The target is a response regulatory domain-containing protein from Niabella: MKKDVLIIEDDNDTGYLVAYVLKGAHYEVRRGASASDLEFELSAKLPDVILLDIMLPDGNGIDLCRKIKKSKLTSHIPVIIMSAHQSGNLEAARADGFINKTFRIMEVIASVKRVC

The starting binder is a nanobody, numbered sequentially along its chain: DVQLQESGGGSVQAGGSLTLSCTASGLIYSDILMGWYRQAPGKERELIATIKDTGSAKYKDSVQGRFIITRDNTGDNTKSTVTLQMNRLKPEDTAVYYCNTINFDQDQQTWGQGTRVTVSS

Backbone model:
């Protein structure tokens, strides 16, 4: 069965590129653009991995990662943080990985494979 | 304990409308997500709409523009009623519809018993 990757990224071009690369690597991909989209998609079906942008219109990806890791319903799901800037406090968020979207977006397949 | 009471299912011809209702009682907190799922014969259960206590709603693409979810809370937050207005129904909408509540922060989820909707051509 294909692994299911949920991408939460408000920049449509970045979200499209990440989705395109992962579909080419034979992942199932779902996309959302906001914290509320994350909540909706988690309610619909728990993914095998979440790619989560830090800067979202209605929330902060670091805080959302902490919430995901604290909930018994979702704590098993690996979370890879995506950011255009230097990473923040990833240890406090307990993220499973990090991608710098400015310079390293093509590492997305390797990052997903490492946590799945 | 959260208890869910669903109503409003039944049979309708294609193009018709139905309204589903779900009352959740035993709620003491305000940040619970409520929604509707459906399961057609031989298919997996799918989420079709959610609504937050603020009234903010989200929909699956296949029902966007045809279905409207609304929520009415009592002032003391002990009871919430969620309504799903289903318009321009198609035979593909035939399914058992389930009300659901989920609170990720409290690790709580409750399912309704399901109400059948049949849309005939």
């Amino acid at each position: 069965m294909k692994k299911d990757v949920l991408i939460i990224e408000d920049d449509n071009d970045t979200g499209y590129l990440v989705a395109y690369v992962l579909k080419g690597a034979h992942y199932e991909v779902r996309r959302g653009a906001s914290a509320s989209d994350l909540e909706f998609e988690l309610s619909a079906k728990l993914p095998d991995v979440i790619l989560l942008d830090i800067m979202l219109p209605d929330g902060n990806g670091i805080d959302l990662c902490r919430k995901i890791k604290k909930s018994k319903l979702t704590s098993h799901i690996p979370v890879i943080i995506m950011s255009a800037h230097q990473s923040g406090n990833l240890e406090a968020a307990r993220a499973d990985g990090f991608i710098n979207k400015t310079f390293r977006i093509m590492e997305v397949i390797a990052s997903v494979k490492r946590v799945c | 304990d959260v208890q869910l009471q669903e109503s409003g299912g039944g049979s309708v011809q294609a193009g018709g409308s139905l309204t589903l209702s779900c009352t959740a009682s035993g709620l003491i907190y305000s940040d619970i997500l409520m929604g509707w799922y459906r399961q057609a014969p031989g298919k997996e259960r799918e989420l079709i709409a959610t609504i937050k206590d603020t009234g903010s709603a989200k929909y699956k693409d296949s029902v966007q523009g045809r279905f409207i979810i609304t929520r009415d809370n009592t002032g003391d937050n002990t009871k919430s009623t969620v309504t799903l207005q289903m318009n321009r129904l198609k035979p593909e909408d035939t399914a058992v519809y389930y009300c659901n509540t989920i609170n990720f922060d409290q690790d709580q989820q409750t399912w309704g018993q399901g109400t059948r909707v049949t849309v005939s051509s």

All structures here are computed, and every effect on binding comes from a calculated interface score rather than an experiment.

What happens when the binder takes Leu33Gly/Asn103Ser, in CDR1 and CDR3? Predicted affinity is lower. Leu33 rests against the target's Glu39, while Asn103 has no steady partner, and the variant cannot be placed reliably. Losing the leucine side chain is a plausible cause, but the two edits are not separated. The starting design remains the incumbent, the best so far.

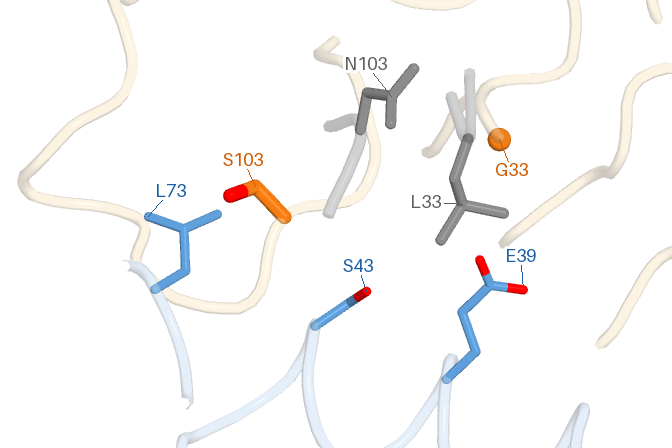
Leu33Gly/Asn103Ser laid onto the earlier design's pose near Glu39, Ser43 and Leu73, with old side chains gray, new ones orange and target residues blue. Each close-up shows one of several predicted models, with close polar atoms joined by dashes; the discussion ignores those that don't recur across predictions.

How does Tyr59Leu/Asp107Tyr, in CDR2 and CDR3, fare? It is far inferior by the score, and its position on the target is uncertain. The binder's Tyr59 only grazes the target's Phe40, but Asp107 lies against a target loop, hydrogen-bonding to Ser71 and the backbone of Lys72. A bulky ring may not fit there, though either edit could be responsible.

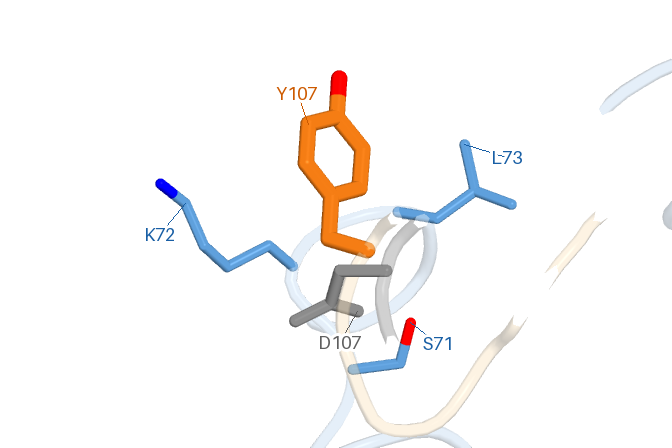
Asp107Tyr with the target's Ser71, Lys72 and Leu73.

What does Ile102Gln do in CDR3? Computed binding is about unchanged. Isoleucine touches the target's Leu73, whereas glutamine hydrogen-bonds to its Ser43, and the binder's Phe104 also loses contact with Leu73. The polar gain seems to offset the nonpolar loss. The incumbent keeps Ile102.

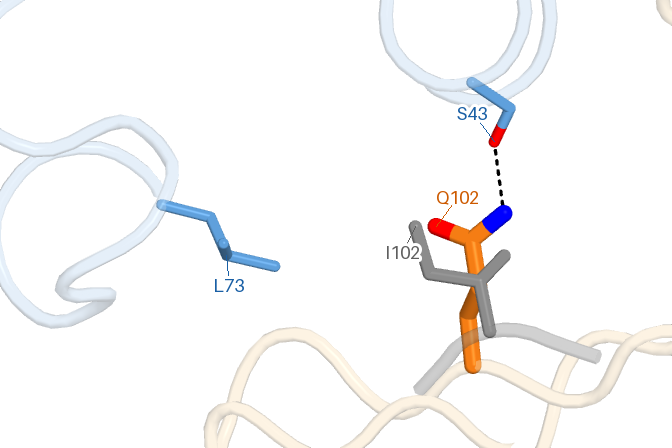
Ile102Gln with the target's Ser43 and Leu73.

What follows from Lys58His in CDR2? The design is much less likely to bind, by the model. The binder's Lys58 lies along Ser36, Asp37 and Phe40 on a target helix and forms a salt bridge with Asp37. Histidine is shorter and mostly uncharged, which may explain why no dependable binding arrangement emerges.

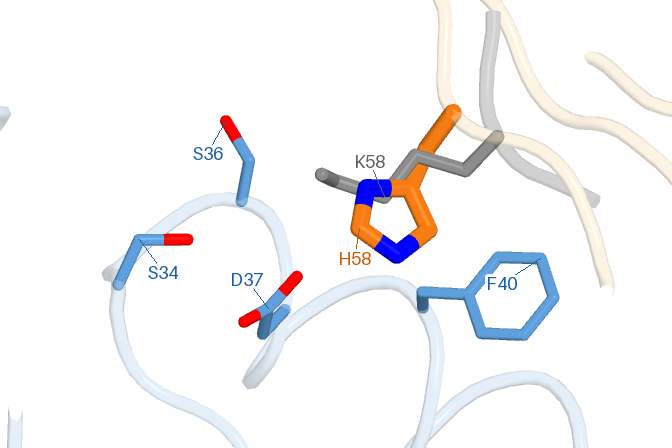
Lys58His with the target's Ser34, Ser36, Asp37 and Phe40.

And Thr50Ala, also in CDR2? Computed binding goes down sharply, and the model cannot settle on a placement. The binder's Thr50 sits against the target's Phe40. Trimming it to alanine probably leaves a gap beside that ring, so even a small side chain can matter.

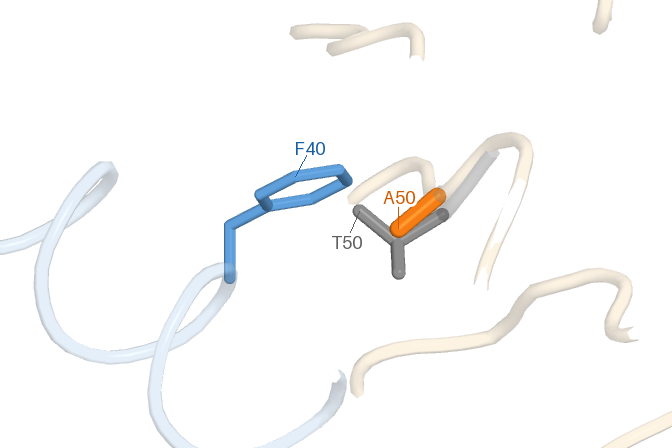
Thr50Ala with the target's Phe40.

How does Lys58Asn compare with the incumbent? Predicted affinity is far lower, with no trustworthy model of the complex. Asparagine can make hydrogen bonds, but it lacks both the charge that pairs with the target's Asp37 and the long carbon chain that lies against Phe40. Polarity alone appears insufficient.

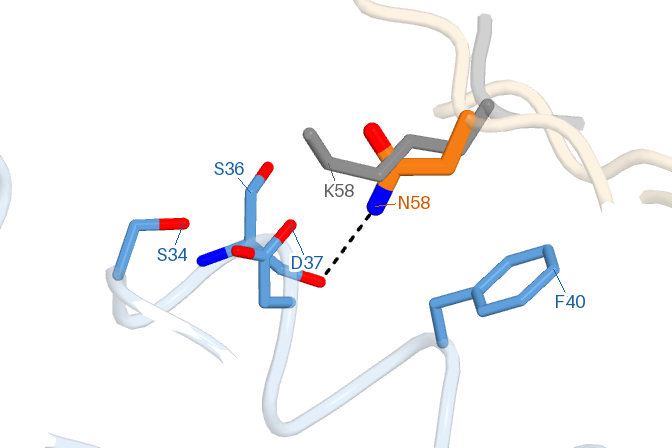
Lys58Asn with the target's Ser34, Ser36, Asp37 and Phe40.

What is the effect of Asp107Thr in CDR3? The variant is far inferior by the score and has no well-defined place on the target. Threonine is neutral and branches close to the backbone, so it probably cannot reproduce aspartate's hydrogen bonds to the target's Ser71 and Lys72. This time the edit at 107 accounts for the loss by itself.

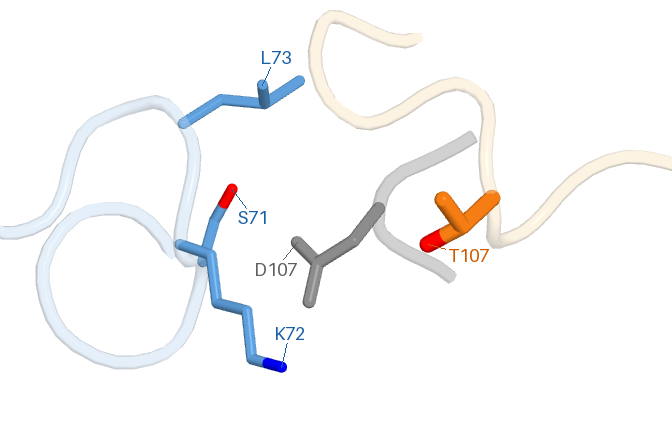
Asp107Thr with the target's Ser71, Lys72 and Leu73.

What comes of Lys52Asn in CDR2? Predicted affinity is higher. A salt bridge to the target's Glu39 becomes a hydrogen bond to the same residue. The binder's Ser56 also gains a hydrogen bond to the target's Ser36, while its Phe104 loses contact with Glu39. The compact amide may let CDR2 sit more snugly on the helix, outweighing the lost charge pair. This design becomes the incumbent.

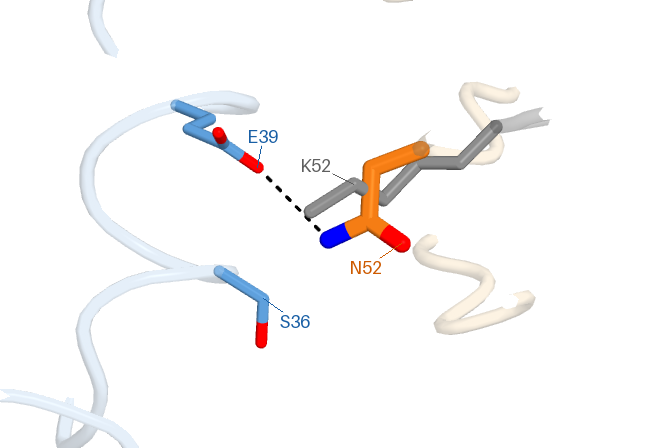
Lys52Asn with the target's Ser36 and Glu39.

With Asn52 in place, what does Ile102Trp do? Computed binding goes up. In the incumbent, Ile102 only brushes the target's Ser43 and Leu73. Tryptophan lies against Leu42, Ser43, Leu73 and Thr74, spanning helix and loop. The binder's Phe104 gives up its backbone hydrogen bond to Ser71 and its contact with Leu73, but the broad ring seems to more than compensate by covering a partly nonpolar patch. Trp102 is carried forward.

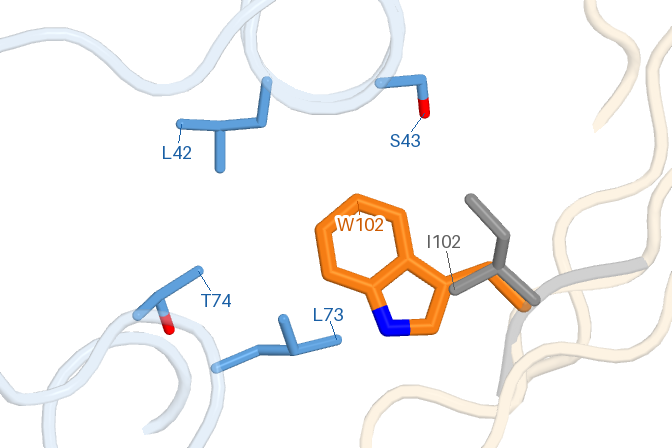
Ile102Trp with the target's Leu42, Ser43, Leu73 and Thr74.

How does the design respond to Leu33Phe in CDR1? It is much less likely to bind, by the model, which finds no reliable placement. Leucine fits against the target's Glu39, and a larger, rigid ring may crowd that spot. Together with the earlier glycine variant, this suggests a need for a side chain of about leucine's size.

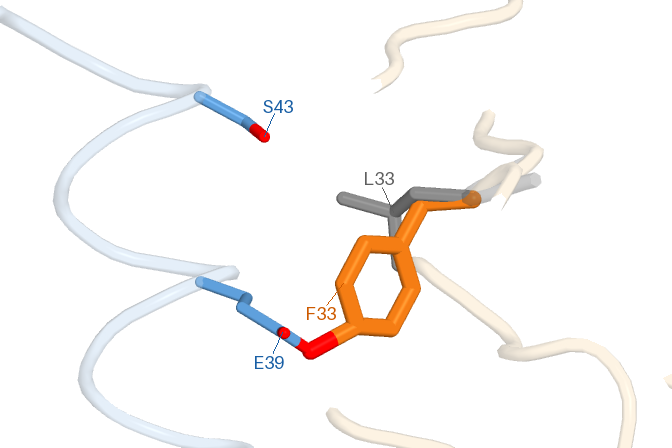
Leu33Phe with the target's Glu39 and Ser43.

What about Asp31Phe/Tyr59Arg, in CDR1 and CDR2? Predicted affinity is far lower, and the binder's position becomes uncertain. The incumbent's Asp31 forms a salt bridge with the target's Lys67, which phenylalanine cannot make. Tyr59 has only a glancing contact with the target's Phe40, but it may help support CDR2, so the loss cannot be assigned to either edit.

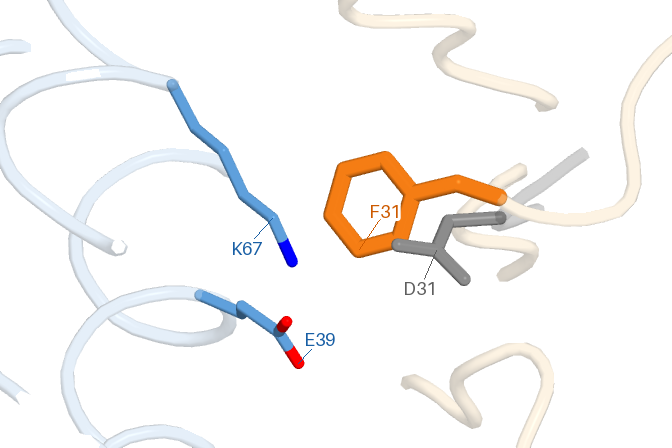
Asp31Phe with the target's Glu39 and Lys67.

Where does Lys58Tyr leave the design? Computed binding drops steeply, with no dependable arrangement of the two proteins. Tyrosine could in principle stack against the target's Phe40, but it offers Asp37 no positive charge. Like histidine and asparagine, it probably cannot supply lysine's combination of flexible reach and charge.

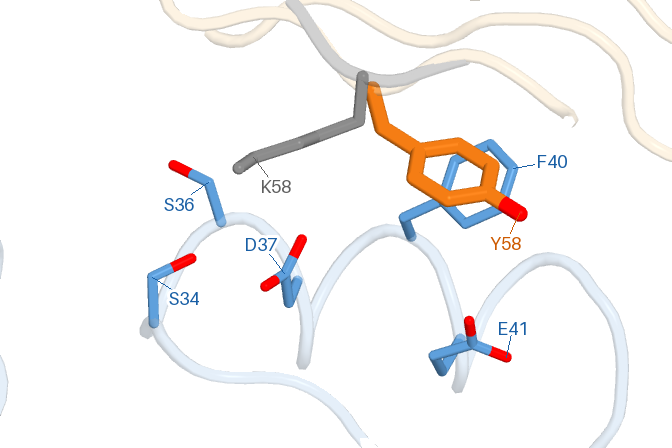
Lys58Tyr laid onto the earlier design's pose, with the target's Ser34, Ser36, Asp37, Phe40 and Glu41.

What does Asn52Thr bring in CDR2? The result is far inferior by the score and cannot be positioned with confidence. The binder's Asn52 hydrogen-bonds to the target's Glu39, and the original lysine reaches that residue too. Threonine's hydroxyl sits closer to the backbone and may fall short, so shrinking this side chain seems to help only while it still meets Glu39.

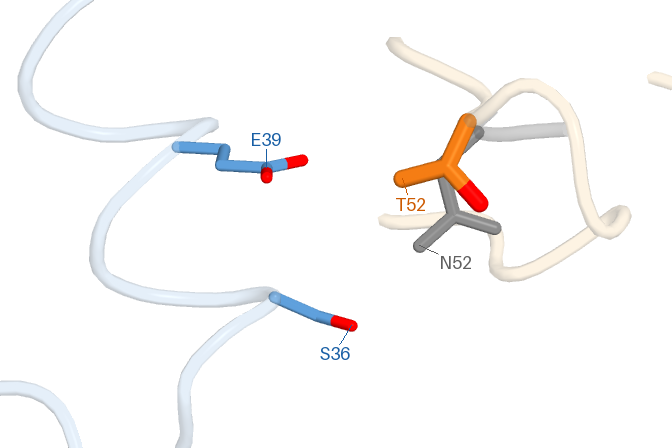
Asn52Thr with the target's Ser36 and Glu39.

How does Asp107Ser turn out? Predicted affinity is much lower. Serine still touches the target's Lys72 and hydrogen-bonds to its backbone. It loses aspartate's hydrogen bond and contact with Ser71, along with the bond the incumbent makes to the backbone of Leu73. A carboxylate can accept hydrogen bonds from several directions, which neither serine nor threonine appears able to match.

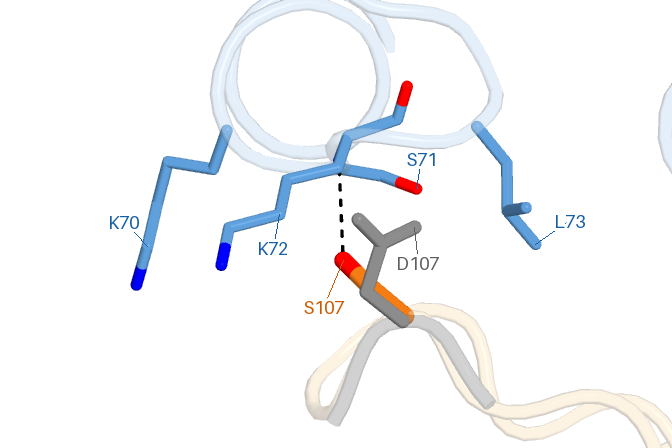
Asp107Ser with the target's Lys70, Ser71, Lys72 and Leu73.

What happens with Tyr29Ser/Asn103Asp, in CDR1 and CDR3? The design is superior by the score and becomes the incumbent. Neither position touches the target steadily, before or after, so the contacts do not explain the gain. Loop shape or overall charge might contribute, and neither edit can be credited alone.

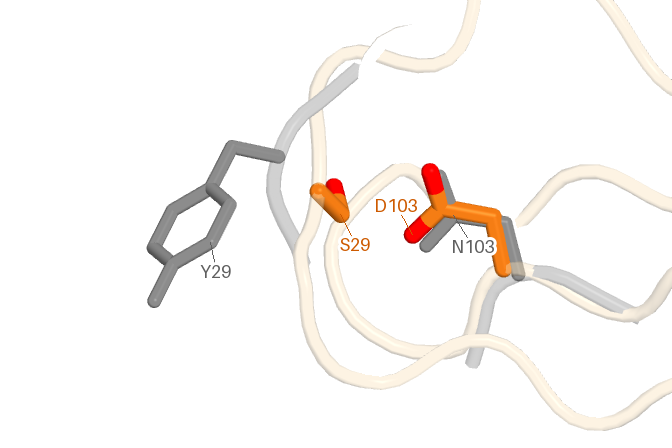
Tyr29Ser/Asn103Asp, with no target residue close enough to be drawn.

How does Leu33Phe/Gln108Arg, in CDR1 and CDR3, fare against this incumbent? Computed binding goes down greatly, and no reliable placement is found. The binder's Gln108 has no steady partner, whereas Leu33 lies against the target's Glu39. Leu33Phe alone has already caused a large predicted loss, making it the likelier cause, and Arg108 does not rescue it.

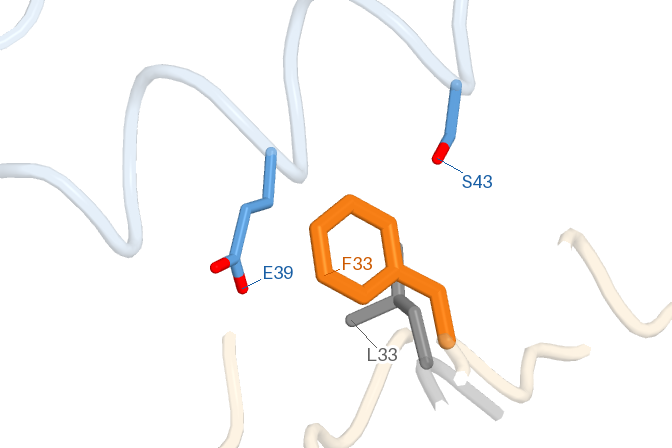
Leu33Phe with the target's Glu39 and Ser43.

And what of Lys58Ile? The variant is far less likely to bind, by the model, and its position is again unresolved. Isoleucine offers nonpolar surface to the target's Phe40 but cannot form the salt bridge with Asp37. Every replacement tried here gives up a full positive charge and changes the shape, so both may matter.

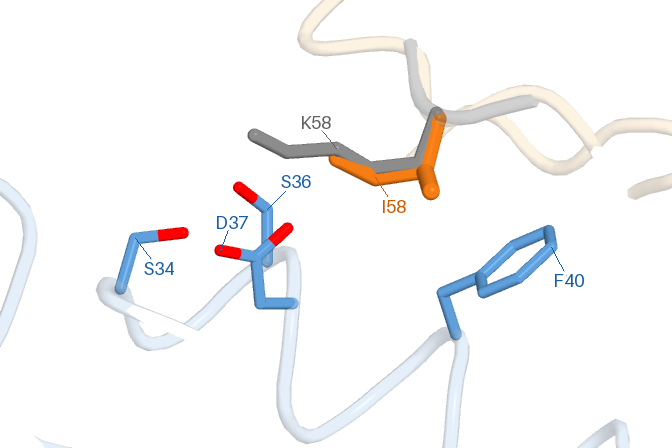
Lys58Ile laid onto the earlier design's pose, with the target's Ser34, Ser36, Asp37 and Phe40.

The best design overall carries Tyr29Ser/Lys52Asn/Ile102Trp/Asn103Asp. It is far superior to the start by the score, and its interface is predicted with confidence. Its sequence is: DVQLQESGGGSVQAGGSLTLSCTASGLISSDILMGWYRQAPGKERELIATINDTGSAKYKDSVQGRFIITRDNTGDNTKSTVTLQMNRLKPEDTAVYYCNTWDFDQDQQTWGQGTRVTVSS

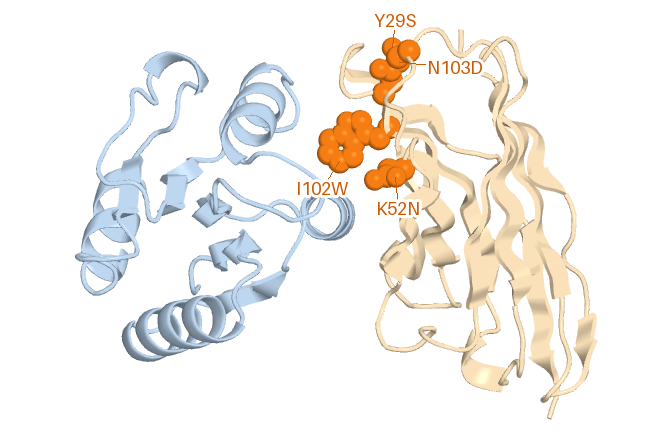
The whole final complex, with the target pale blue, the binder pale orange and the side chains that differ from the start as orange spheres.

The predictions favor a binder that holds both the target's helix from Ser36 to Ala44 and its loop from Ser71 to Thr74. Along the helix, they favor the binder's long, positive Lys58 at Asp37 and its Thr50 against Phe40. The target's Glu39 is best met by an amide at 52 and a medium-sized aliphatic side chain at 33. The framework contributes too, though it goes untested: Leu47 lies against the target's Phe40, Ser43 and Ala44, and Tyr37 hydrogen-bonds to the backbone of Ser43.

Between helix and loop, the model prefers a large aromatic residue, Trp102, covering the target's Leu42, Ser43, Leu73 and Thr74. At the loop it favors the carboxylate of Asp107, bonded to Ser71 and the backbone of Lys72. Nearby, the binder's Phe104 touches Lys67 and Ser71, and its Gln109 touches Leu73. Its Asp31 pairs with Lys67 but also sits near the like-charged Glu39, and its value is not isolated.

The predictions argue against replacing Lys58 with a neutral residue, exchanging Asp107 for a small hydroxyl side chain, trimming Thr50, putting threonine at 52 or placing a phenylalanine ring at 33. Added bulk is favored at 102, where the target appears to have nonpolar surface left to cover.